A helix running into a strand poses a mixed chemical problem for a binder. The helix presents mostly side chains, here both charged and greasy, while the strand also offers backbone groups that need precisely placed hydrogen-bond partners. Such is the site on this target, an antibiotic biosynthesis monooxygenase from Marivivens, and the binder is a nanobody. The structures and binding effects described here may be plausible, but all are computed and none is measured.

Target sequence: MYKFIISIDCLPGTRGKILERAPEAQAATRAEEGCIQYDFFACTDKPDRLVFVETGVDQAAHDFHMEQQHTKDFIAYHEQFNEKLVFETINVASGE

Starting nanobody: QVQLVESGGGLVQAGGSLRLSCAASGRTFNIYLSGWFRQAPGKERDIVAAIHTWLGIIYYADSVKGRFTISRDNAKNTVYLQMNSLKPEDTAVYYCNAKVWDPERGIQTTSWGQGTQVTVSS

The two are predicted to dock like this:
């Protein structure tokens, strides 16, 4: 299982441009066999900040996700509006 | 650190052409996405075109498709915007930007140029 948290500080006034496409991105990604979670969250008190959480069954599922045209199109679209992005890999403890 | 300098703006008649340049200097190694935005008076800065070199994707706003072409010269660290069939509606300050990736920290930052004015007269 993999889990990523992606935190984005958007260019002023642009979070809405990303969020208007988020339902389409969520629907397409959640339809992928190995997808467990693909959710966007808007920060309640920072109007230019959003987070999305990406969880899948294994590396093969992530590789498949990254190869999809809908994924490439959405990444190319939203990254134009990022002032700063922080990508975090979440290590899920298993049999510590 | 990455610095960007735009050039090539000016006054042109409708139907004419201009070529904008965005020269990058400094720590250009990790630039993975370059883009052009424009801002008309009283409007927000809006996307024109982008080139994502790591994904191999080029994006154009619908209003410029078929008229504008983005390209990159890696040897010169320079991104171009060829603007053909210009319309008065294309009048704006054009800005380039670059997205820089730091894989060790997992952080992307954005550098902006100063802007170059494009004025299209009817």
């Amino acid at each position: 299982m993999y889990k990523f948290i992606i935190s984005i500080d958007c260019l002023p006034g642009t979070r809405g441009k990303i969020l208007e496409r988020a339902p389409e991105a969520q629907a397409a990604t959640r339809a992928e066999e190995g997808c467990i979670q693909y959710d966007f969250f808007a920060c309640t008190d920072k109007p230019d900040r959003l987070v999305f959480v990406e969880t899948g069954v294994d590396q093969a599922a992530h590789d498949f996700h990254m190869e999809q045209q809908h994924t490439k199109d959405f990444i190319a679209y939203h990254e134009q509006f990022n002032e700063k992005l922080v990508f975090e890999t979440i290590n899920v403890a298993s049999g510590e | 650190q990455v610095q960007l300098v735009e050039s090539g703006g000016g006054l042109v008649q409708a139907g004419g052409s201009l070529r904008l340049s965005c020269a990058a200097s400094g720590r250009t190694f990790n630039i993975y996405l370059s883009g052009w935005f424009r801002q008309a008076p009283g409007k927000e800065r809006d996307i024109v075109a982008a080139i994502h070199t790591w994904l191999g994707i080029i994006y154009y706003a619908d209003s410029v498709k078929g008229r504008f072409t983005i390209s990159r010269d890696n040897a010169k660290n320079t991104v171009y915007l060829q603007m053909n069939s210009l319309k008065p509606e294309d009048t704006a300050v054009y800005y380039c930007n670059a997205k820089v990736w730091d894989p060790e920290r997992g952080i992307q930052t954005t550098s902006w140029g100063q802007g170059t004015q494009v004025t299209v007269s009817s």

Residues are numbered sequentially along each chain, without an antibody numbering scheme. In the starting model, the nanobody's CDR1 and CDR2 loops meet the target helix around K72 to F81, while CDR3 runs beside the target strand from E83 to F87. Every change is made in the nanobody, and each variant is compared with the parent sequence, meaning the best design up to that point.

## Variant 1: W101L

With W101L in CDR3, the design comes out far behind in the prediction. The parent's tryptophan rests against target F87, whereas the variant cannot be placed reliably on the target. Leucine is still hydrophobic but lacks the broad aromatic face, which may help to seat the loop beside the strand. The parent keeps W101.

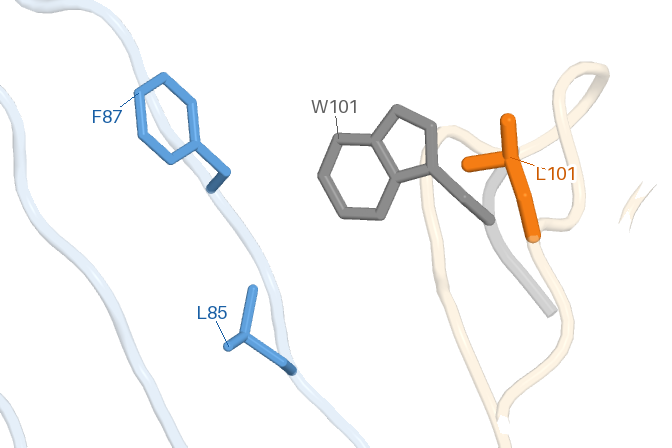
W101L near target L85 and F87, with the variant laid onto the earlier design's pose; in the close-ups, the old side chain is gray, the new one orange and target residues blue. Here and below, any dashes link polar atoms that lie close in one sampled model; only those that persist from model to model count as bonds in the text.

## Variant 2: F29D and Y32T

The paired CDR1 changes F29D and Y32T come out far ahead in the prediction. Position 29 has no lasting contact with the target in either form. At 32, a tyrosine lying against target E79 gives way to a threonine that hydrogen-bonds to it. Binder K99 and Q108 also gain contact with E79, the latter with a hydrogen bond, while Q108 loses its packing against target L85 and binder W112 its hydrogen bond to target E83.

A smaller side chain may let polar partners gather around the glutamate, but neither change can be credited alone. Both enter the parent sequence.

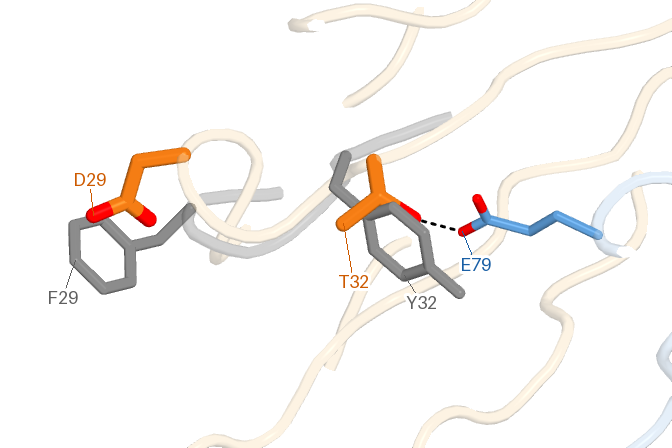
Y32T and F29D, shown with target E79.

## Variant 3: T110R

T110R, in CDR3, falls far behind in the prediction. The parent's threonine sits against target E83, hydrogen-bonds to the backbone of target N82 and E83, and pairs its own backbone with that of E83. With arginine, no dependable binding arrangement emerges. A positive charge near a glutamate might look attractive, but this spot probably needs a short side chain that reaches the backbone. T110 stays.

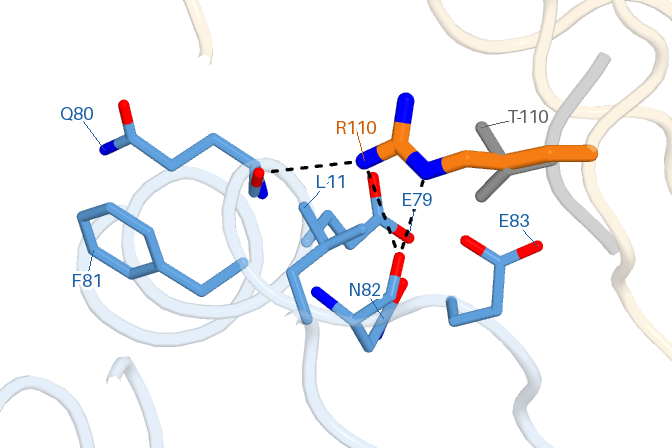
T110R among target L11, E79, Q80, F81, N82 and E83.

## Variant 4: L33I and A50M

Combining L33I in CDR1 with A50M in CDR2 leaves the design far behind in the prediction. In the parent, L33 lies against target E79 and Q80, and A50 just grazes Q80. The variant has no trustworthy pose from which to read new contacts. Branching closer to the backbone at 33 or added length at 50 could crowd the helix, but this pair cannot separate the effects. Neither change is kept.

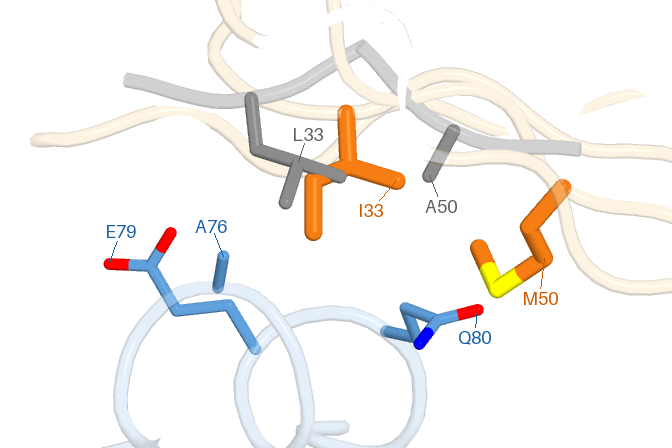
L33I and A50M beside target A76, E79 and Q80.

## Variant 5: T32I and T110N

T32I in CDR1 and T110N in CDR3 together come out far behind in the prediction. Isoleucine has no hydroxyl, and the hydrogen bond from 32 to target E79 dwindles to a faint touch. Asparagine at 110 still bonds to the backbone of target N82 and E83, but the backbone-to-backbone pairing with E83 disappears.

Binder K99 and Q108 also lose packing against E79, and W112 against target L11, though L55 gains contact with target A76 and Q108 with target L85. Either change could be responsible for the setback, and both threonines remain.

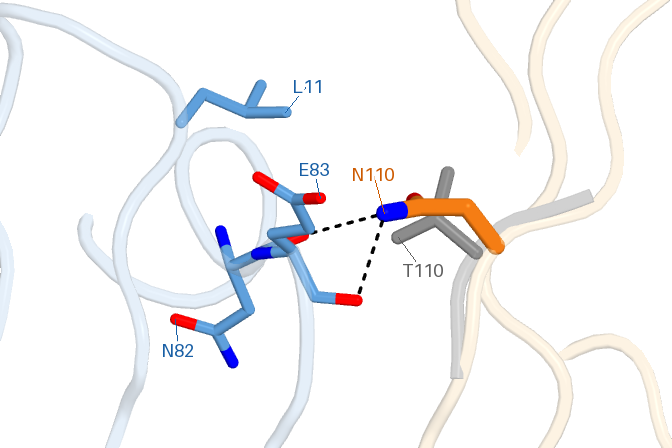
T110N with target L11, N82 and E83.

## Variant 6: G106K

The CDR3 change G106K comes out ahead in the prediction. Glycine already makes a backbone hydrogen bond with target F87, and lysine preserves it while laying a side chain against that residue. The hydrocarbon stem of lysine is a reasonable partner for an aromatic ring, so the added contact probably explains the gain. K106 joins the parent sequence.

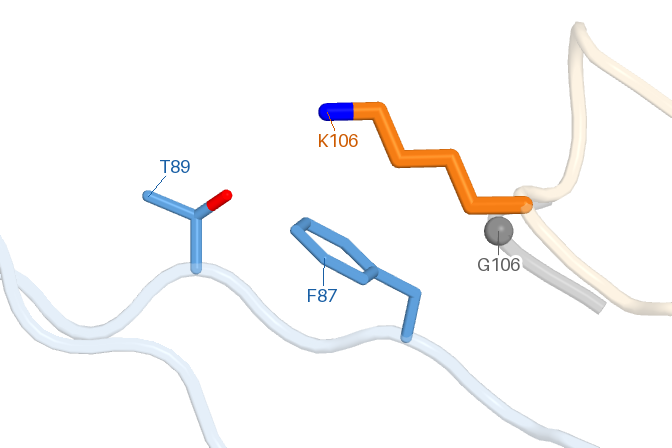
G106K beside target F87 and T89.

## Variant 7: H52W

H52W in CDR2 puts the design far behind in the prediction. Histidine touches target A76 and hydrogen-bonds to target E79. Tryptophan keeps the A76 contact and reaches target I75, but loses the hydrogen bond. The extra hydrophobic surface apparently cannot make up for depriving the carboxylate of a well-placed partner. H52 is retained.

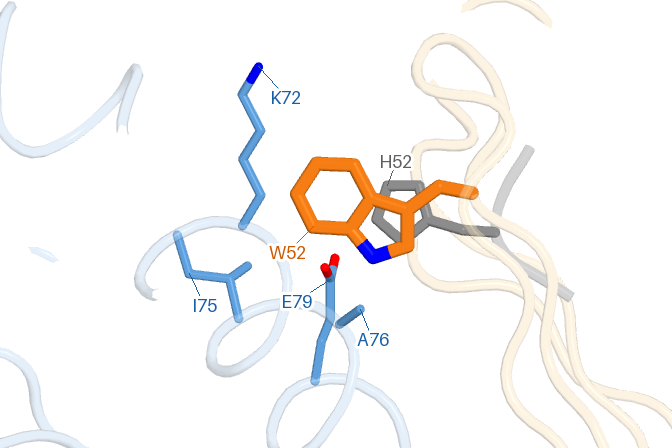
H52W with target K72, I75, A76 and E79.

## Variant 8: T110P

Back in CDR3, T110P comes out behind in the prediction. Proline still contacts target E83, but all of threonine's hydrogen bonds to the backbone of target N82 and E83 vanish. Proline has neither a hydroxyl nor a backbone NH to donate, so compactness alone seems insufficient here. The parent is unchanged.

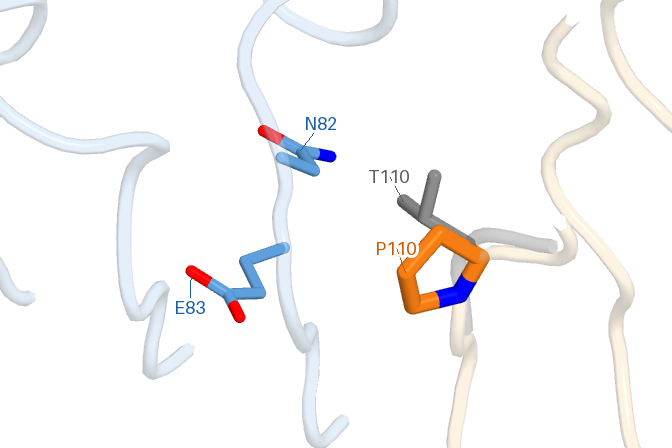
T110P next to target N82 and E83.

## Variant 9: Q108H

The prediction places Q108H, also in CDR3, far behind. The parent's glutamine lies against target E79 and hydrogen-bonds to both E79 and target N82. Histidine loses these bonds, while keeping the E79 contact and the backbone pairing with target L85 and adding packing against L85. A rigid, polar ring may fit poorly between helix and strand, with its nitrogens left unsatisfied. Q108 stays in the parent.

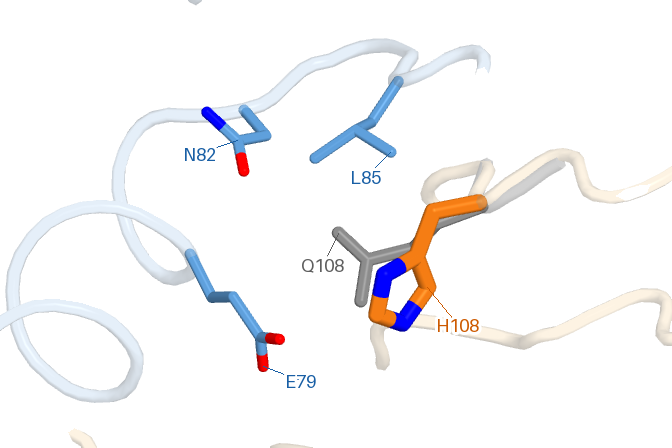
Q108H amid target E79, N82 and L85.

## Variant 10: D29S

D29S in CDR1 comes out about level in the prediction. Neither aspartate nor serine keeps up any contact with the target. The negative charge therefore seems dispensable, though this does not reveal whether removing the original phenylalanine matters. D29 remains.

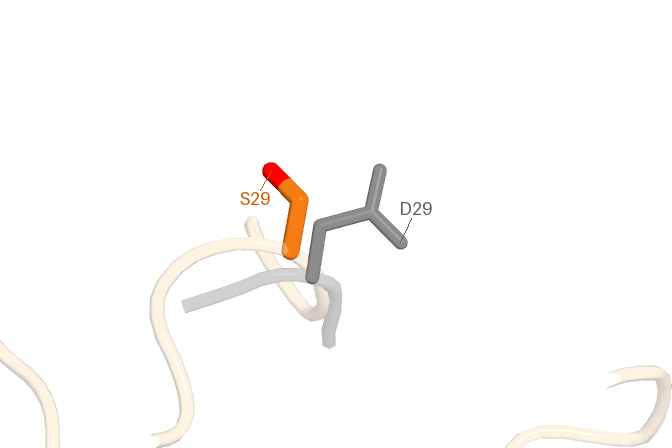
D29S, with no target residue close enough to be drawn.

## Variant 11: W101S

With W101S, the CDR3 loop yields a design that comes out behind in the prediction. In the current parent, tryptophan only brushes target L85 and F87, and serine makes no persistent contact. Binder I107 also loses its contact with target V86, and Q108 its hydrogen bond to target N82. These losses at a distance suggest that the large ring supports the shape of the loop. W101 is kept.

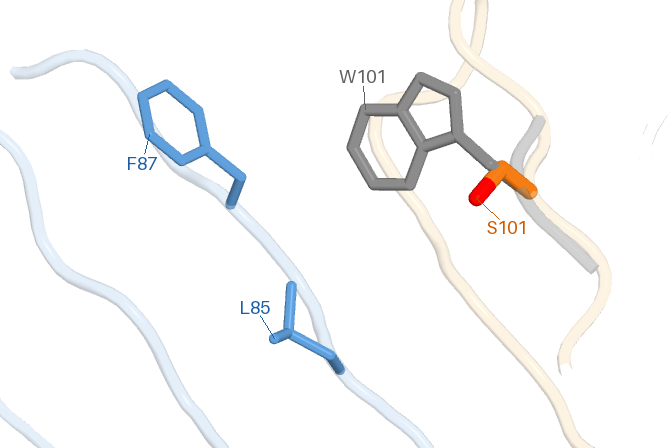
W101S near target L85 and F87.

## Variant 12: K106L

K106L in CDR3 draws roughly even with the parent in the prediction. Leucine keeps both the backbone hydrogen bond and the side-chain contact with target F87, and binder W112 regains a hydrogen bond to target E83. Since an uncharged side chain serves about as well, lysine's contribution probably comes from its carbon chain. The parent sequence keeps K106.

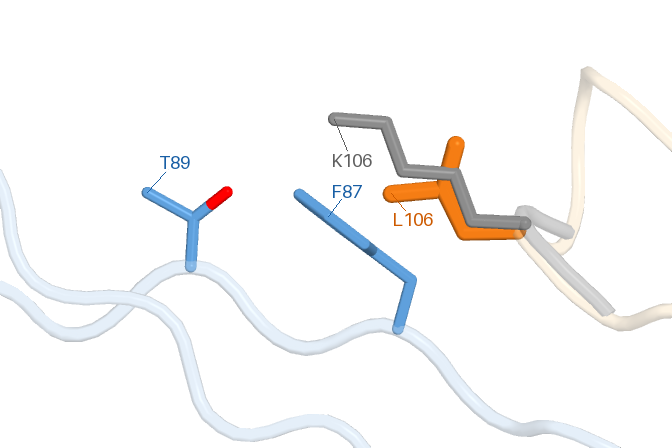
K106L beside target F87 and T89.

## Variant 13: W101L

W101L, now made in the current parent, comes out behind in the prediction. The light contacts with target L85 and F87 disappear, as does the hydrogen bond from binder Q108 to target N82. The setback is smaller than in the starting design, but the direction holds. Neither leucine nor serine seems able to replace the ring's support of CDR3, and tryptophan stays.

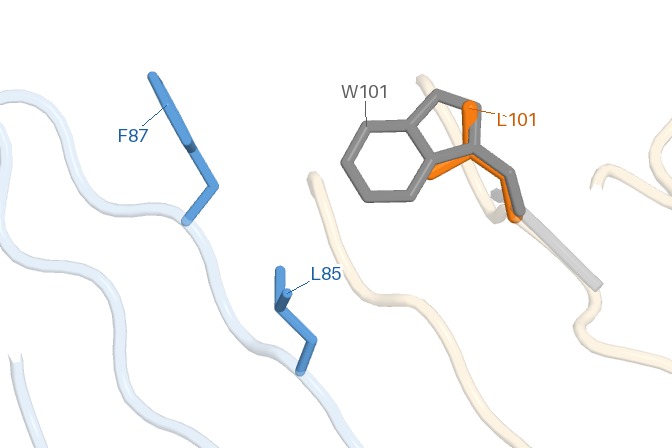
W101L with target L85 and F87.

## Variant 14: A50M

On its own, the CDR2 change A50M lands behind in the prediction. Methionine turns alanine's glancing touch on target Q80 into a fuller contact, but nearby binder H52 loses its hydrogen bond to target E79. The added bulk may shift the histidine, trading a useful polar interaction for packing. This could be part of the earlier result with L33I, whose own effect remains unknown. A50 is retained.

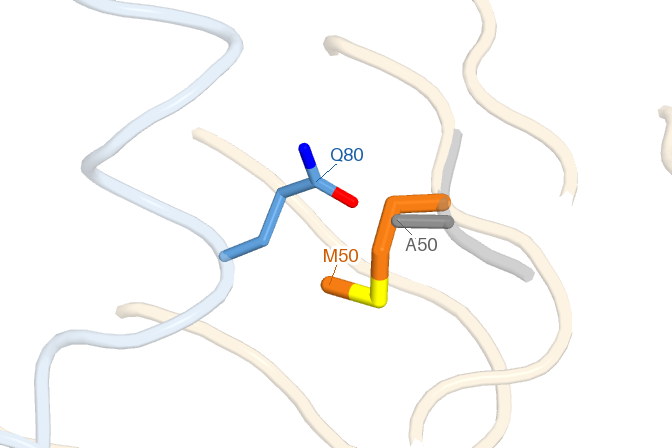
A50M against target Q80.

## Variant 15: Q108L

Q108L in CDR3 comes out ahead in the prediction. Leucine gives up glutamine's hydrogen bonds to target E79 and N82, and binder K99 loses contact with E79. However, the backbone pairing with target L85 survives, and the new side chain nestles against both E79 and L85.

Histidine reaches the same residues yet fares much worse, so the contacts alone do not explain the difference. Leucine's shape and fully nonpolar surface probably suit L85 and the carbon stem of E79, without burying unpaired polar atoms. L108 enters the parent sequence.

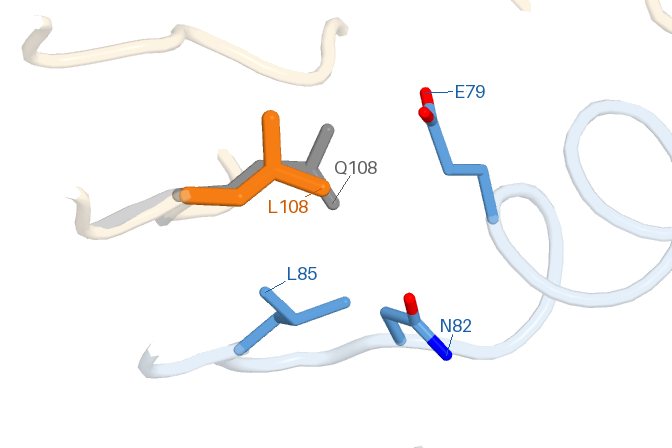
Q108L amid target E79, N82 and L85.

## Variant 16: L108M

At the same position, L108M falls behind in the prediction. Methionine keeps the contact with target E79 and the backbone bond to target L85, but no longer packs against L85. Hydrophobicity is apparently not enough, and leucine's branched end may bridge helix and strand better than a flexible, unbranched chain. L108 stays.

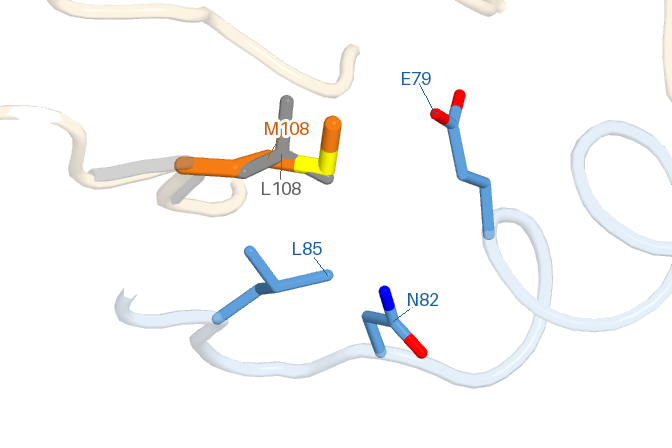
L108M with target E79, N82 and L85.

## Variant 17: K106G

Restoring glycine with K106G leaves the design behind in the prediction. The backbone hydrogen bond to target F87 persists, but the side-chain contact is gone, and binder I107 loses touch with target V86. This agrees with the lysine and leucine results: a side chain at 106 appears to help hold CDR3 against the strand. K106 is kept.

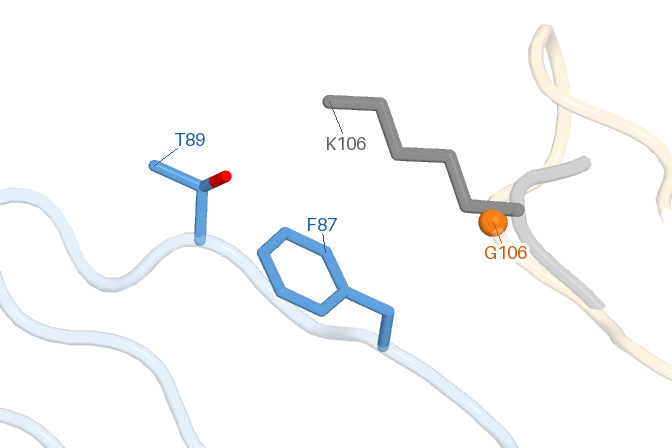
K106G beside target F87 and T89.

## The resulting design

The best design overall is variant 15, which carries F29D, Y32T, G106K and Q108L. It comes out far ahead of the starting nanobody in the prediction, and its interface is modelled with confidence.

Final sequence: QVQLVESGGGLVQAGGSLRLSCAASGRTDNITLSGWFRQAPGKERDIVAAIHTWLGIIYYADSVKGRFTISRDNAKNTVYLQMNSLKPEDTAVYYCNAKVWDPERKILTTSWGQGTQVTVSS

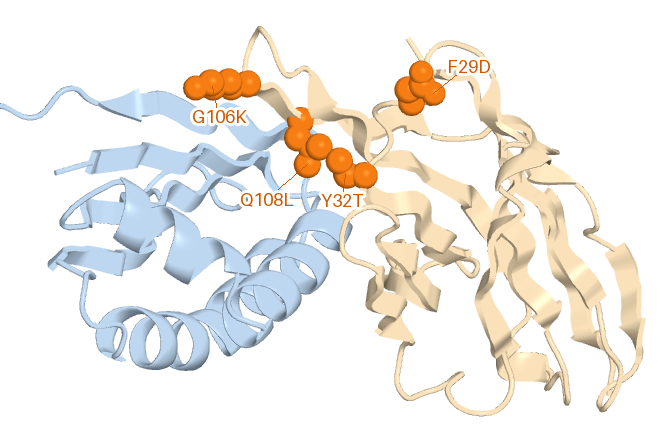
The whole final complex, with the target pale blue, the binder pale orange and the side chains that differ from the start as orange spheres.

## What this target wants from a binder

On the helix, the predictions favor compact hydrogen-bonding partners for target E79, supplied by binder T32 and H52, with a small residue at binder 50. Binder L33, I47, L55, I57 and Y59 cover the helix from target K72 to F81, K99 meets target Q80 and the backbone of N82, and framework F37 and W112 touch target L11. Of these supporting residues only L33 is varied, and never alone.

Along the strand, the predictions favor backbone pairing from binder 106, 108 and 110 to target F87, L85 and E83, reinforced by suitable side chains. That means lysine or leucine at 106 against F87, leucine at 108 between E79 and L85, and threonine at 110 for the backbone of N82 and E83. Tryptophan is preferred at binder 101 despite its slight direct contact, while binder 29 accepts aspartate or serine about equally.

The predictions disfavor added bulk at binder 50 or 52, smaller replacements for W101, glycine at 106, histidine or methionine at 108, and arginine or proline at 110. Extra contact is not expected to help when it costs H52 its hydrogen bond to target E79, whereas at binder 108 a well-fitting nonpolar side chain is predicted to outdo a hydrogen-bonding one.